Target, a leucine-rich repeat domain-containing protein from Lachnospiraceae: MSDQLNEIGDRAFFGCGSLDLLIIPDSVTKIGQDAFTGTNKQFIIQCSFGSYAEEYARKNKIKYQLV

Starting binder, a nanobody: QVQLQESGGGLVQAGGSLRLSCAASGNIRIIRTYGWYRQAPGKERELVASINDDDDTNYADSVKGRFTISRDNAKNTVYLQMNSLKPEDTAVYYCAAARVYFYGPTQEDRGLFPYWGQGTQVTVSS

Here is the predicted structure of the unmutated complex.
Amino acid sequence: MSDQLNEIGDRAFFGCGSLDLLIIPDSVTKIGQDAFTGTNKQFIIQCSFGSYAEEYARKNKIKYQLV
Amino acid sequence: QVQLQESGGGLVQAGGSLRLSCAASGNIRIIRTYGWYRQAPGKERELVASINDDDDTNYADSVKGRFTISRDNAKNTVYLQMNSLKPEDTAVYYCAAARVYFYGPTQEDRGLFPYWGQGTQVTVSS
């Protein structure tokens, strides 16, 4: 992801069964509806301590790793 | 950078109970999930229980209803209360920690736990 990215749109990665990992930069402050619905079981978000992406992943029960 | 130290192991009769403790120190603010693993002689290390930063817990089927994982954030300590112990629970028990936030890690996720304690022996006699 570009470090200039500010939002991840609705359904941006909907049904992406081949997506194993996504690094979400601190600049992202909005993630749309169903952005990661249907991703594979091993999918993991990588994000920074205290970032929006961390809070989003936690609230939406998405596996994430602090980097 | 993260250190884990287990305690509370020992010899116990079948049907008995033990409580294991895992004290965490160092840069523990990056940890999002703790796990207890065990390794019996000649077997692979297996996940027994896990707890994440929201206190969601998961258990291996073999220990459900008998073991309880919990934590005390003020003491940076994770516990495994083991009740109704059986001889097949005999193993070295390891505390493990990960920067990964899990909602039910499986045995396949062992490689995502980079931090491990030295282990504590639990022996259950019949």

The target's site combines a helix bearing Glu54 and Arg58, a strand from Tyr64 to Leu66, and loop residues including Phe49, Lys61 and Lys63. The binder's CDR3 loop pairs with that strand, while CDR1 and CDR2 reach the helix. Numbering is sequential along each chain, with no antibody scheme. All structures and outcomes here are computed, not measured.

## Step 1: D109N

Problem: Binder Asp109 grazes target Gln42 and Lys63. Can you tell me whether predicted binding gets worse or better with D109N?

Solution: Most likely neither, so we keep the starting design. Asn109 makes no lasting contact, and the charge seems dispensable.

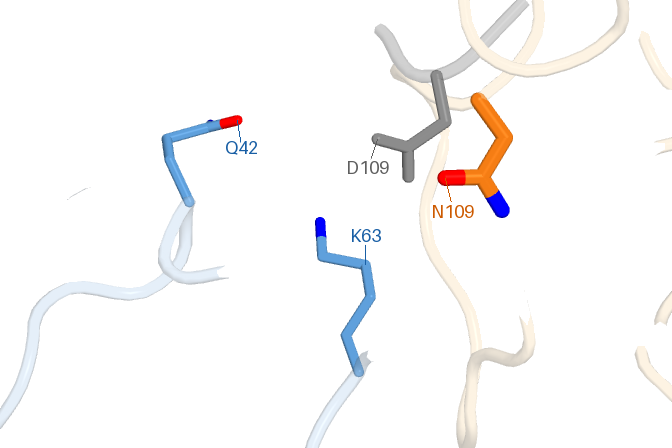
D109N beside target Gln42 and Lys63, with the old side chain gray, the new one orange and target residues blue. Throughout, dashed lines are the polar contacts of just the one model drawn; the discussion ignores those that don't recur across predictions.

## Step 2: I28T and V100T

Problem: Binder Ile28 has no steady partner, while Val100 rests against target Ile44, Lys63 and Gln65. Up, down or flat: how do I28T and V100T move predicted binding?

Solution: Up, and both carry forward. Thr28 stays out of contact; Thr100 keeps Lys63 and hydrogen-bonds to Gln65. A hydroxyl on a valine-sized side chain plausibly suits these polar neighbours, though neither substitution is tested alone.

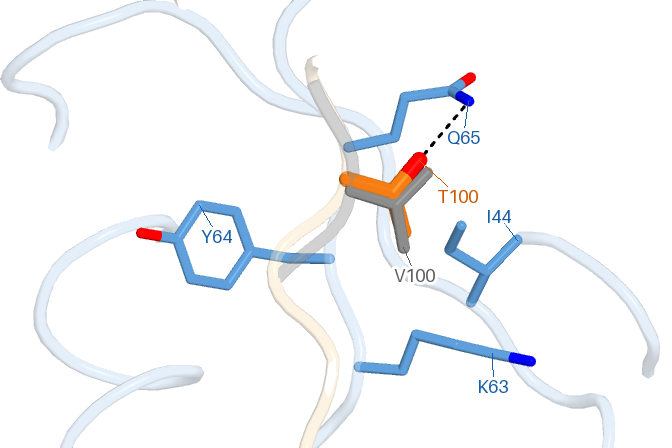
V100T with target Ile44, Lys63, Tyr64 and Gln65.

## Step 3: R29S and T100F

Problem: Binder Arg29 brushes target Phe49, and Thr100 engages target Lys63 and Gln65. Are R29S and T100F predicted to strengthen or weaken binding?

Solution: Predicted to weaken it. No reliable pose emerges. Phenylalanine lacks threonine's hydroxyl, which may matter, but R29S could contribute too.

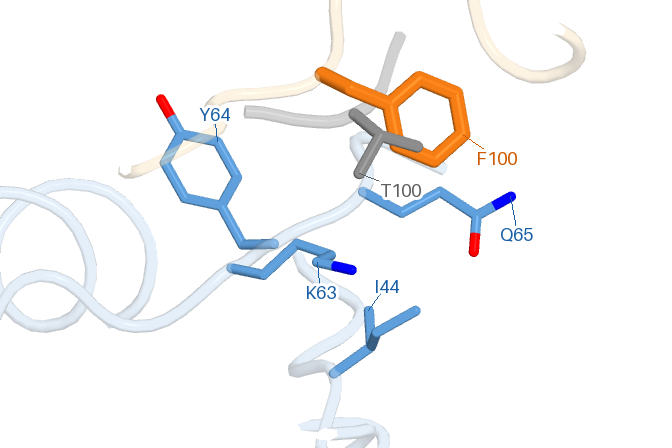
T100F with target Ile44, Lys63, Tyr64 and Gln65.

## Step 4: R99E and Y101R

Problem: Binder Arg99 and Tyr101 pair backbone to backbone with target Leu66 and Tyr64, respectively. Tyr101 also lies against target Arg58 and Tyr64. Does predicted binding get worse or better with R99E and Y101R?

Solution: Far worse, most likely, and the binder's placement is uncertain. One suspect is trading an aromatic ring for a positive charge beside Arg58.

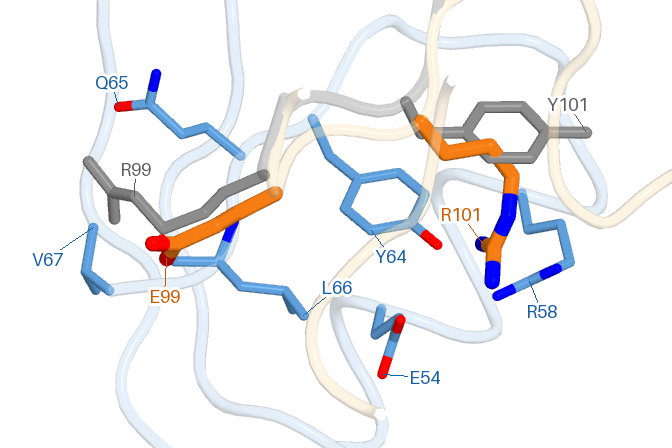
Y101R and R99E laid onto the earlier pose, near target Arg58, Tyr64 and Leu66.

## Step 5: R32W and T100H

Problem: Binder Arg32 lies across target Phe49, Tyr64 and Leu66, hydrogen-bonds to Tyr64 and forms a salt bridge with target Glu54. Binder Thr100 bonds to target Gln65. Up, down or flat for predicted binding with R32W and T100H?

Solution: Sharply down, with no trustworthy pose. Tryptophan cannot replace the salt bridge, and either new ring may crowd the interface.

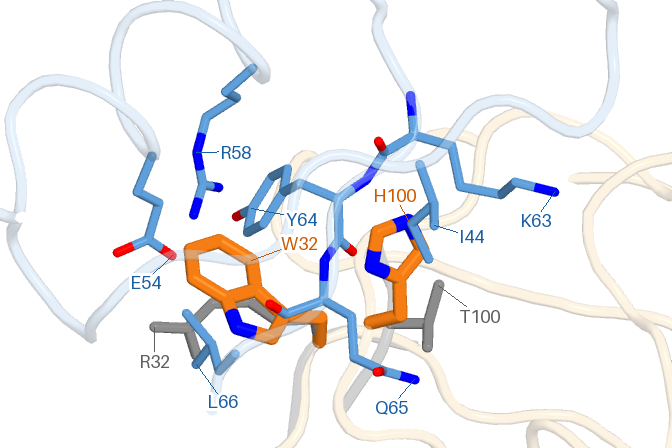
R32W and T100H laid onto the earlier pose, near target Glu54, Tyr64 and Gln65.

## Step 6: R32Y and D54Y

Problem: Binder Arg32 pairs with target Glu54, and binder Asp54 with target Arg58. Should we expect R32Y and D54Y to strengthen or weaken binding?

Solution: They are predicted to weaken it. The new contacts are unresolved, but neutral tyrosines forfeit both salt bridges to the helix, a likely cost.

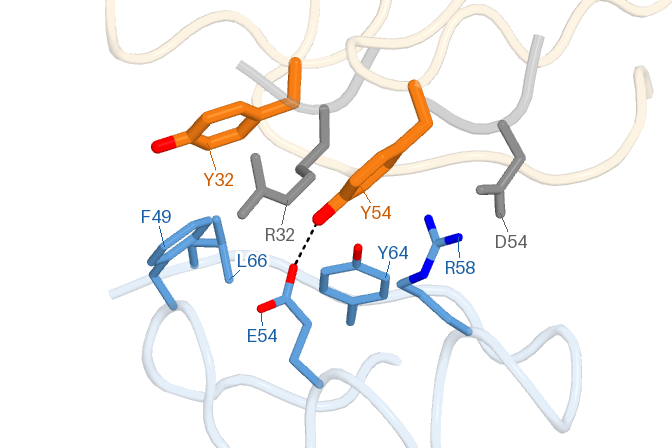
R32Y and D54Y with target Phe49, Glu54, Arg58 and Tyr64.

## Step 7: R32V and L112F

Problem: Binder Arg32 reaches target Glu54, while Leu112 only skims target Gln65. Is predicted binding worse or better with R32V and L112F?

Solution: Worse, most likely, without a dependable pose. Short, uncharged valine probably cannot do arginine's job, although the share due to L112F is unknown.

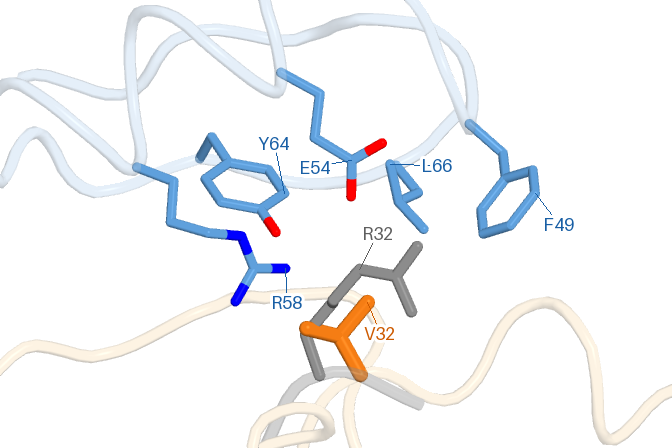
R32V with target Phe49, Glu54, Tyr64 and Leu66.

## Step 8: R99T

Problem: Binder Arg99 hydrogen-bonds to the backbone of target Leu66. Up, down or flat: how does R99T affect predicted binding?

Solution: Flat, so Arg99 stays. Thr99 preserves the backbone pairing, suggesting that the main chain does most of the work here.

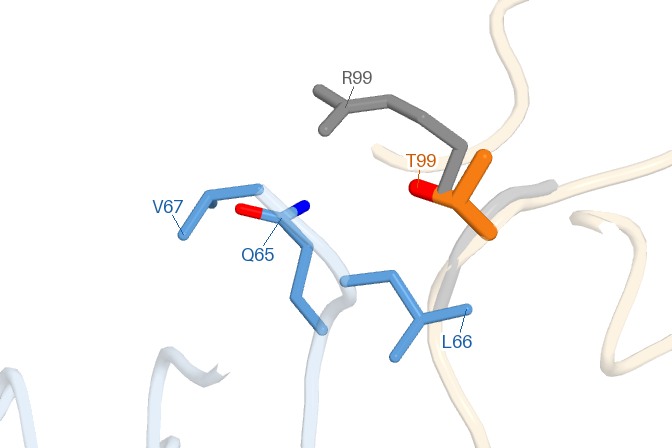
R99T with target Gln65, Leu66 and Val67.

## Step 9: T100F

Problem: Binder Thr100 touches target Lys63 and bonds to target Gln65. Is T100F alone predicted to strengthen or weaken binding?

Solution: Predicted to weaken it, even with binder Arg29 intact. The pose is again uncertain; excess bulk, the missing hydroxyl or both may be responsible.

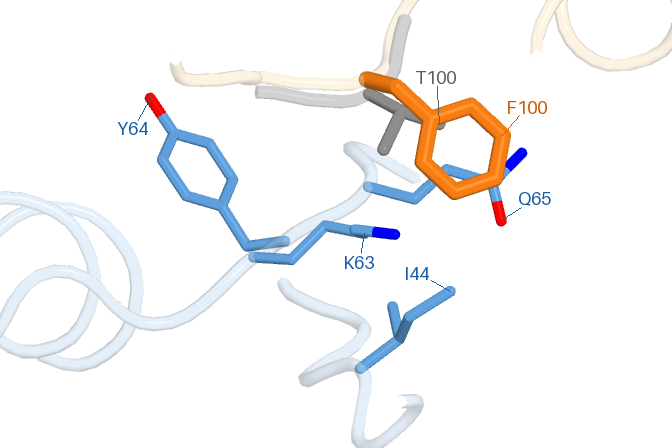
T100F beside target Ile44, Lys63, Tyr64 and Gln65.

## Step 10: R32K and F102L

Problem: Binder Arg32 spans target Phe49, Glu54, Tyr64 and Leu66, and Phe102 leans on target Lys63. Does predicted binding get worse or better with R32K and F102L?

Solution: Worse, most likely. Leu102 still meets Lys63. Lys32 keeps the salt bridge but loses Phe49 and the hydrogen bond to Tyr64, and binder Arg99 loses its backbone pairing with Leu66. Charge alone may be insufficient at position 32, though F102L could share the blame.

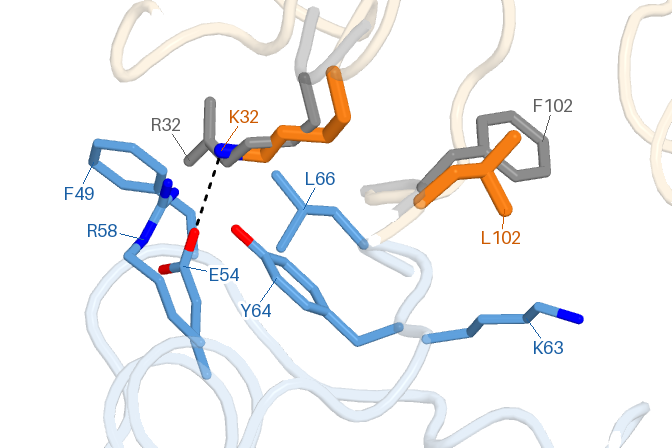
R32K and F102L with target Phe49, Glu54, Lys63 and Tyr64.

## Step 11: R99P and T100S

Problem: Binder Arg99 pairs with target Leu66, and Thr100 contacts target Lys63 and Gln65. Up, down or flat for predicted binding with R99P and T100S?

Solution: Down. Pro99 retains the backbone pairing, and Ser100 still bonds to Gln65 but leaves Lys63. Losing threonine's methyl group or constraining the strand with proline could explain it.

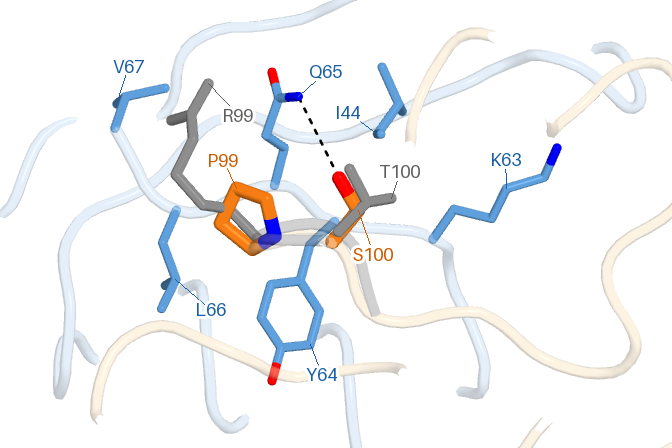
T100S and R99P with target Lys63, Gln65 and Leu66.

## Step 12: D54W

Problem: Binder Asp54, in CDR2, sits against target Arg58 in a salt bridge. Is D54W predicted to strengthen or weaken binding?

Solution: Predicted to weaken it. Trp54 still lies against Arg58, but packing apparently cannot make up for the lost charge pair.

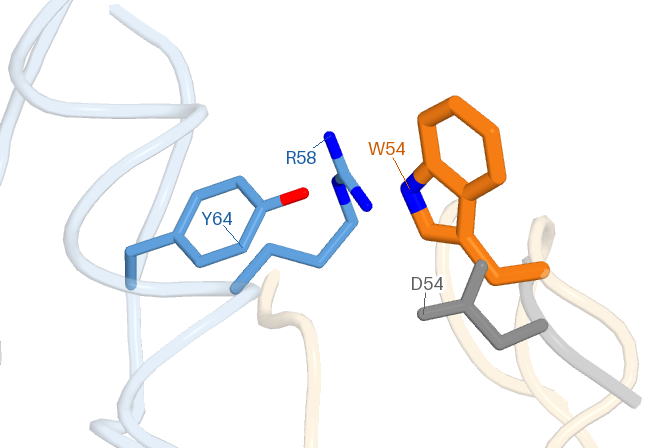
D54W with target Arg58 and Tyr64.

## Step 13: R32N and L112S

Problem: Binder Arg32 bonds to target Glu54 and Tyr64, while Leu112 lightly touches target Gln65. Is predicted binding worse or better with R32N and L112S?

Solution: Far worse, most likely, and no convincing pose appears. Asparagine lacks arginine's reach and charge, a plausible cause, but L112S might also unsettle CDR3.

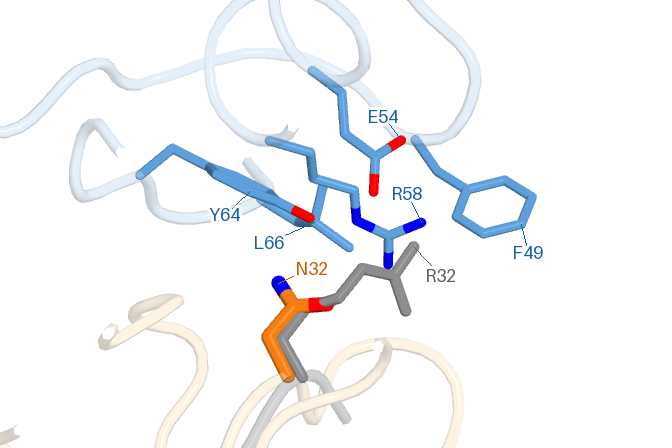
R32N with target Phe49, Glu54, Tyr64 and Leu66.

## Step 14: Y103P

Problem: Binder Tyr103, in CDR3, rests on target Lys61. Up, down or flat: how does Y103P affect predicted binding?

Solution: Up by a large margin, making this the best design so far. Pro103 nestles against target Lys61, Ile62 and Lys63, and binder Asp56 gains a salt bridge with Lys61. The compact, rigid ring probably lets the binder fit this target loop more closely.

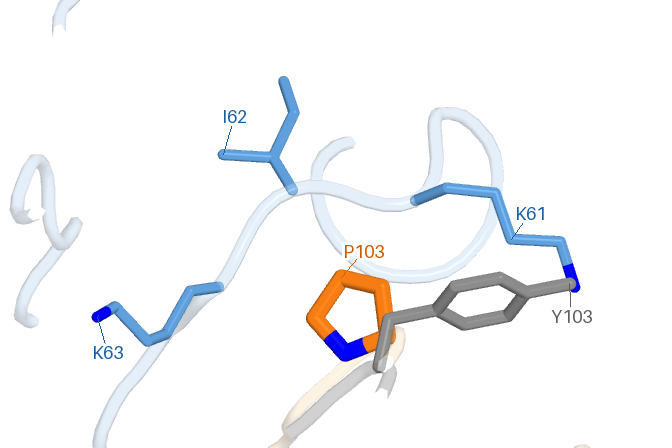
Y103P with target Lys61, Ile62 and Lys63.

## Step 15: F102V and L112I

Problem: Binder Phe102 lies on target Lys63, and Leu112 grazes target Gln65. Are F102V and L112I predicted to strengthen or weaken binding?

Solution: Neither; predicted binding stays about the same, and we keep neither. Both new residues lack steady contacts, and a salt bridge that binder Asp109 has by now with Lys63 disappears. These contacts appear expendable.

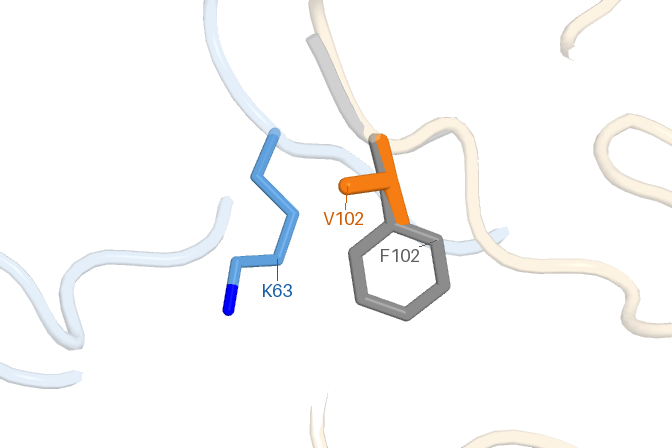
F102V with target Lys63.

## Step 16: R29M and F102E

Problem: Binder Arg29 now rests on target Phe49, and Phe102 on target Lys63. Does predicted binding get worse or better with R29M and F102E?

Solution: Worse, most likely. Both contacts persist, and Glu102 gains a salt bridge with Lys63 while binder Asp109 loses its own. That loss is tolerated in the previous step, so the contacts leave this decline unexplained.

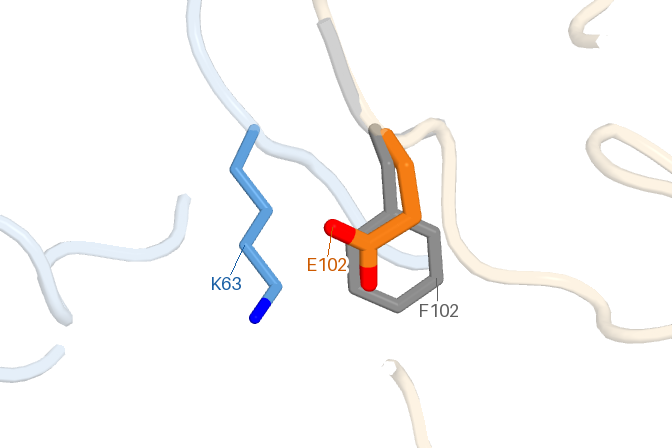
F102E with target Lys63.

## Step 17: D53I and P114D

Problem: Binder Asp53 forms a salt bridge with target Arg58, while binder Pro114 has no steady partner. Up, down or flat for predicted binding with D53I and P114D?

Solution: Up, and both join the best design so far. Ile53 presses against Arg58; Asp114 stays out of contact. With binder Asp54 already pairing that charge, nonpolar packing may serve better at position 53, but an indirect effect of P114D remains possible.

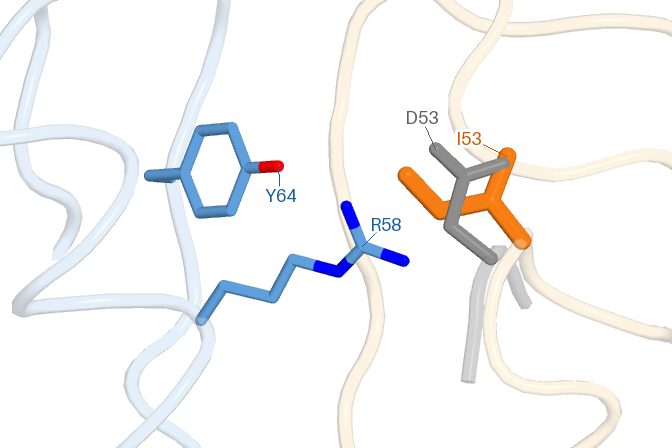
D53I with target Arg58 and Tyr64.

## Step 18: I30V

Problem: Binder Ile30, in CDR1, just reaches target Leu66. Is I30V predicted to strengthen or weaken binding?

Solution: Neither; predicted binding is about level, so Ile30 stays. Val30 makes the same glancing contact, which probably contributes little.

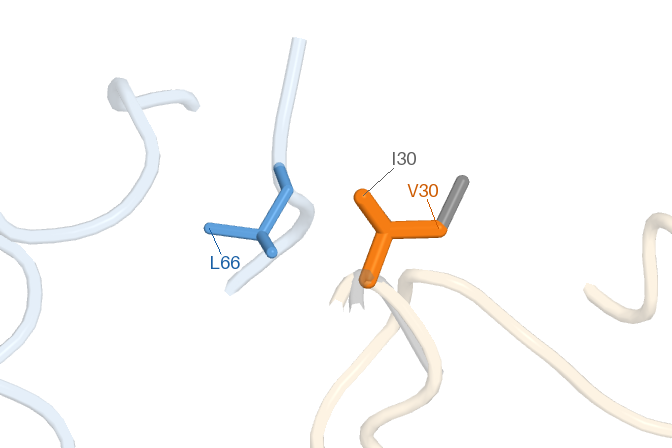
I30V with target Leu66.

## What this target wants

The overall best design carries I28T, D53I, V100T, Y103P and P114D, and is predicted to bind far better than the start, with a confidently modelled interface.

Its sequence: QVQLQESGGGLVQAGGSLRLSCAASGNTRIIRTYGWYRQAPGKERELVASINIDDDTNYADSVKGRFTISRDNAKNTVYLQMNSLKPEDTAVYYCAAARTYFPGPTQEDRGLFDYWGQGTQVTVSS

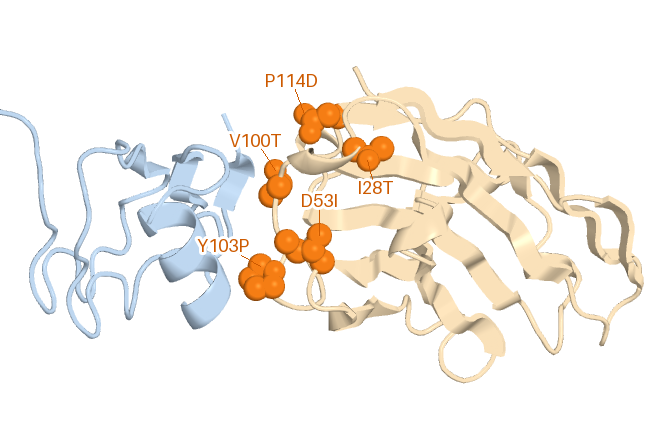
The final complex, with the target pale blue, the binder pale orange and side chains that differ from the start as orange spheres.

The predictions favor backbone pairing from binder positions 99 and 101 to target Leu66 and Tyr64. Along that stretch they favor a small, branched, polar threonine at 100, an aromatic tyrosine retained at 101, and a compact proline at 103, the clearest single gain.

At the helix, they favor binder Arg32 for its reach, hydrogen bonding and salt bridge with target Glu54, and binder Asp54 opposite target Arg58, with nonpolar Ile53 accepted alongside. Binder Asp56 complements target Lys61.

They argue against bulky rings at binder positions 54 and 100, and against replacing Arg32, although every replacement tried comes with a second substitution. Mild changes at binder positions 30, 102, 109 and 112 make little predicted difference.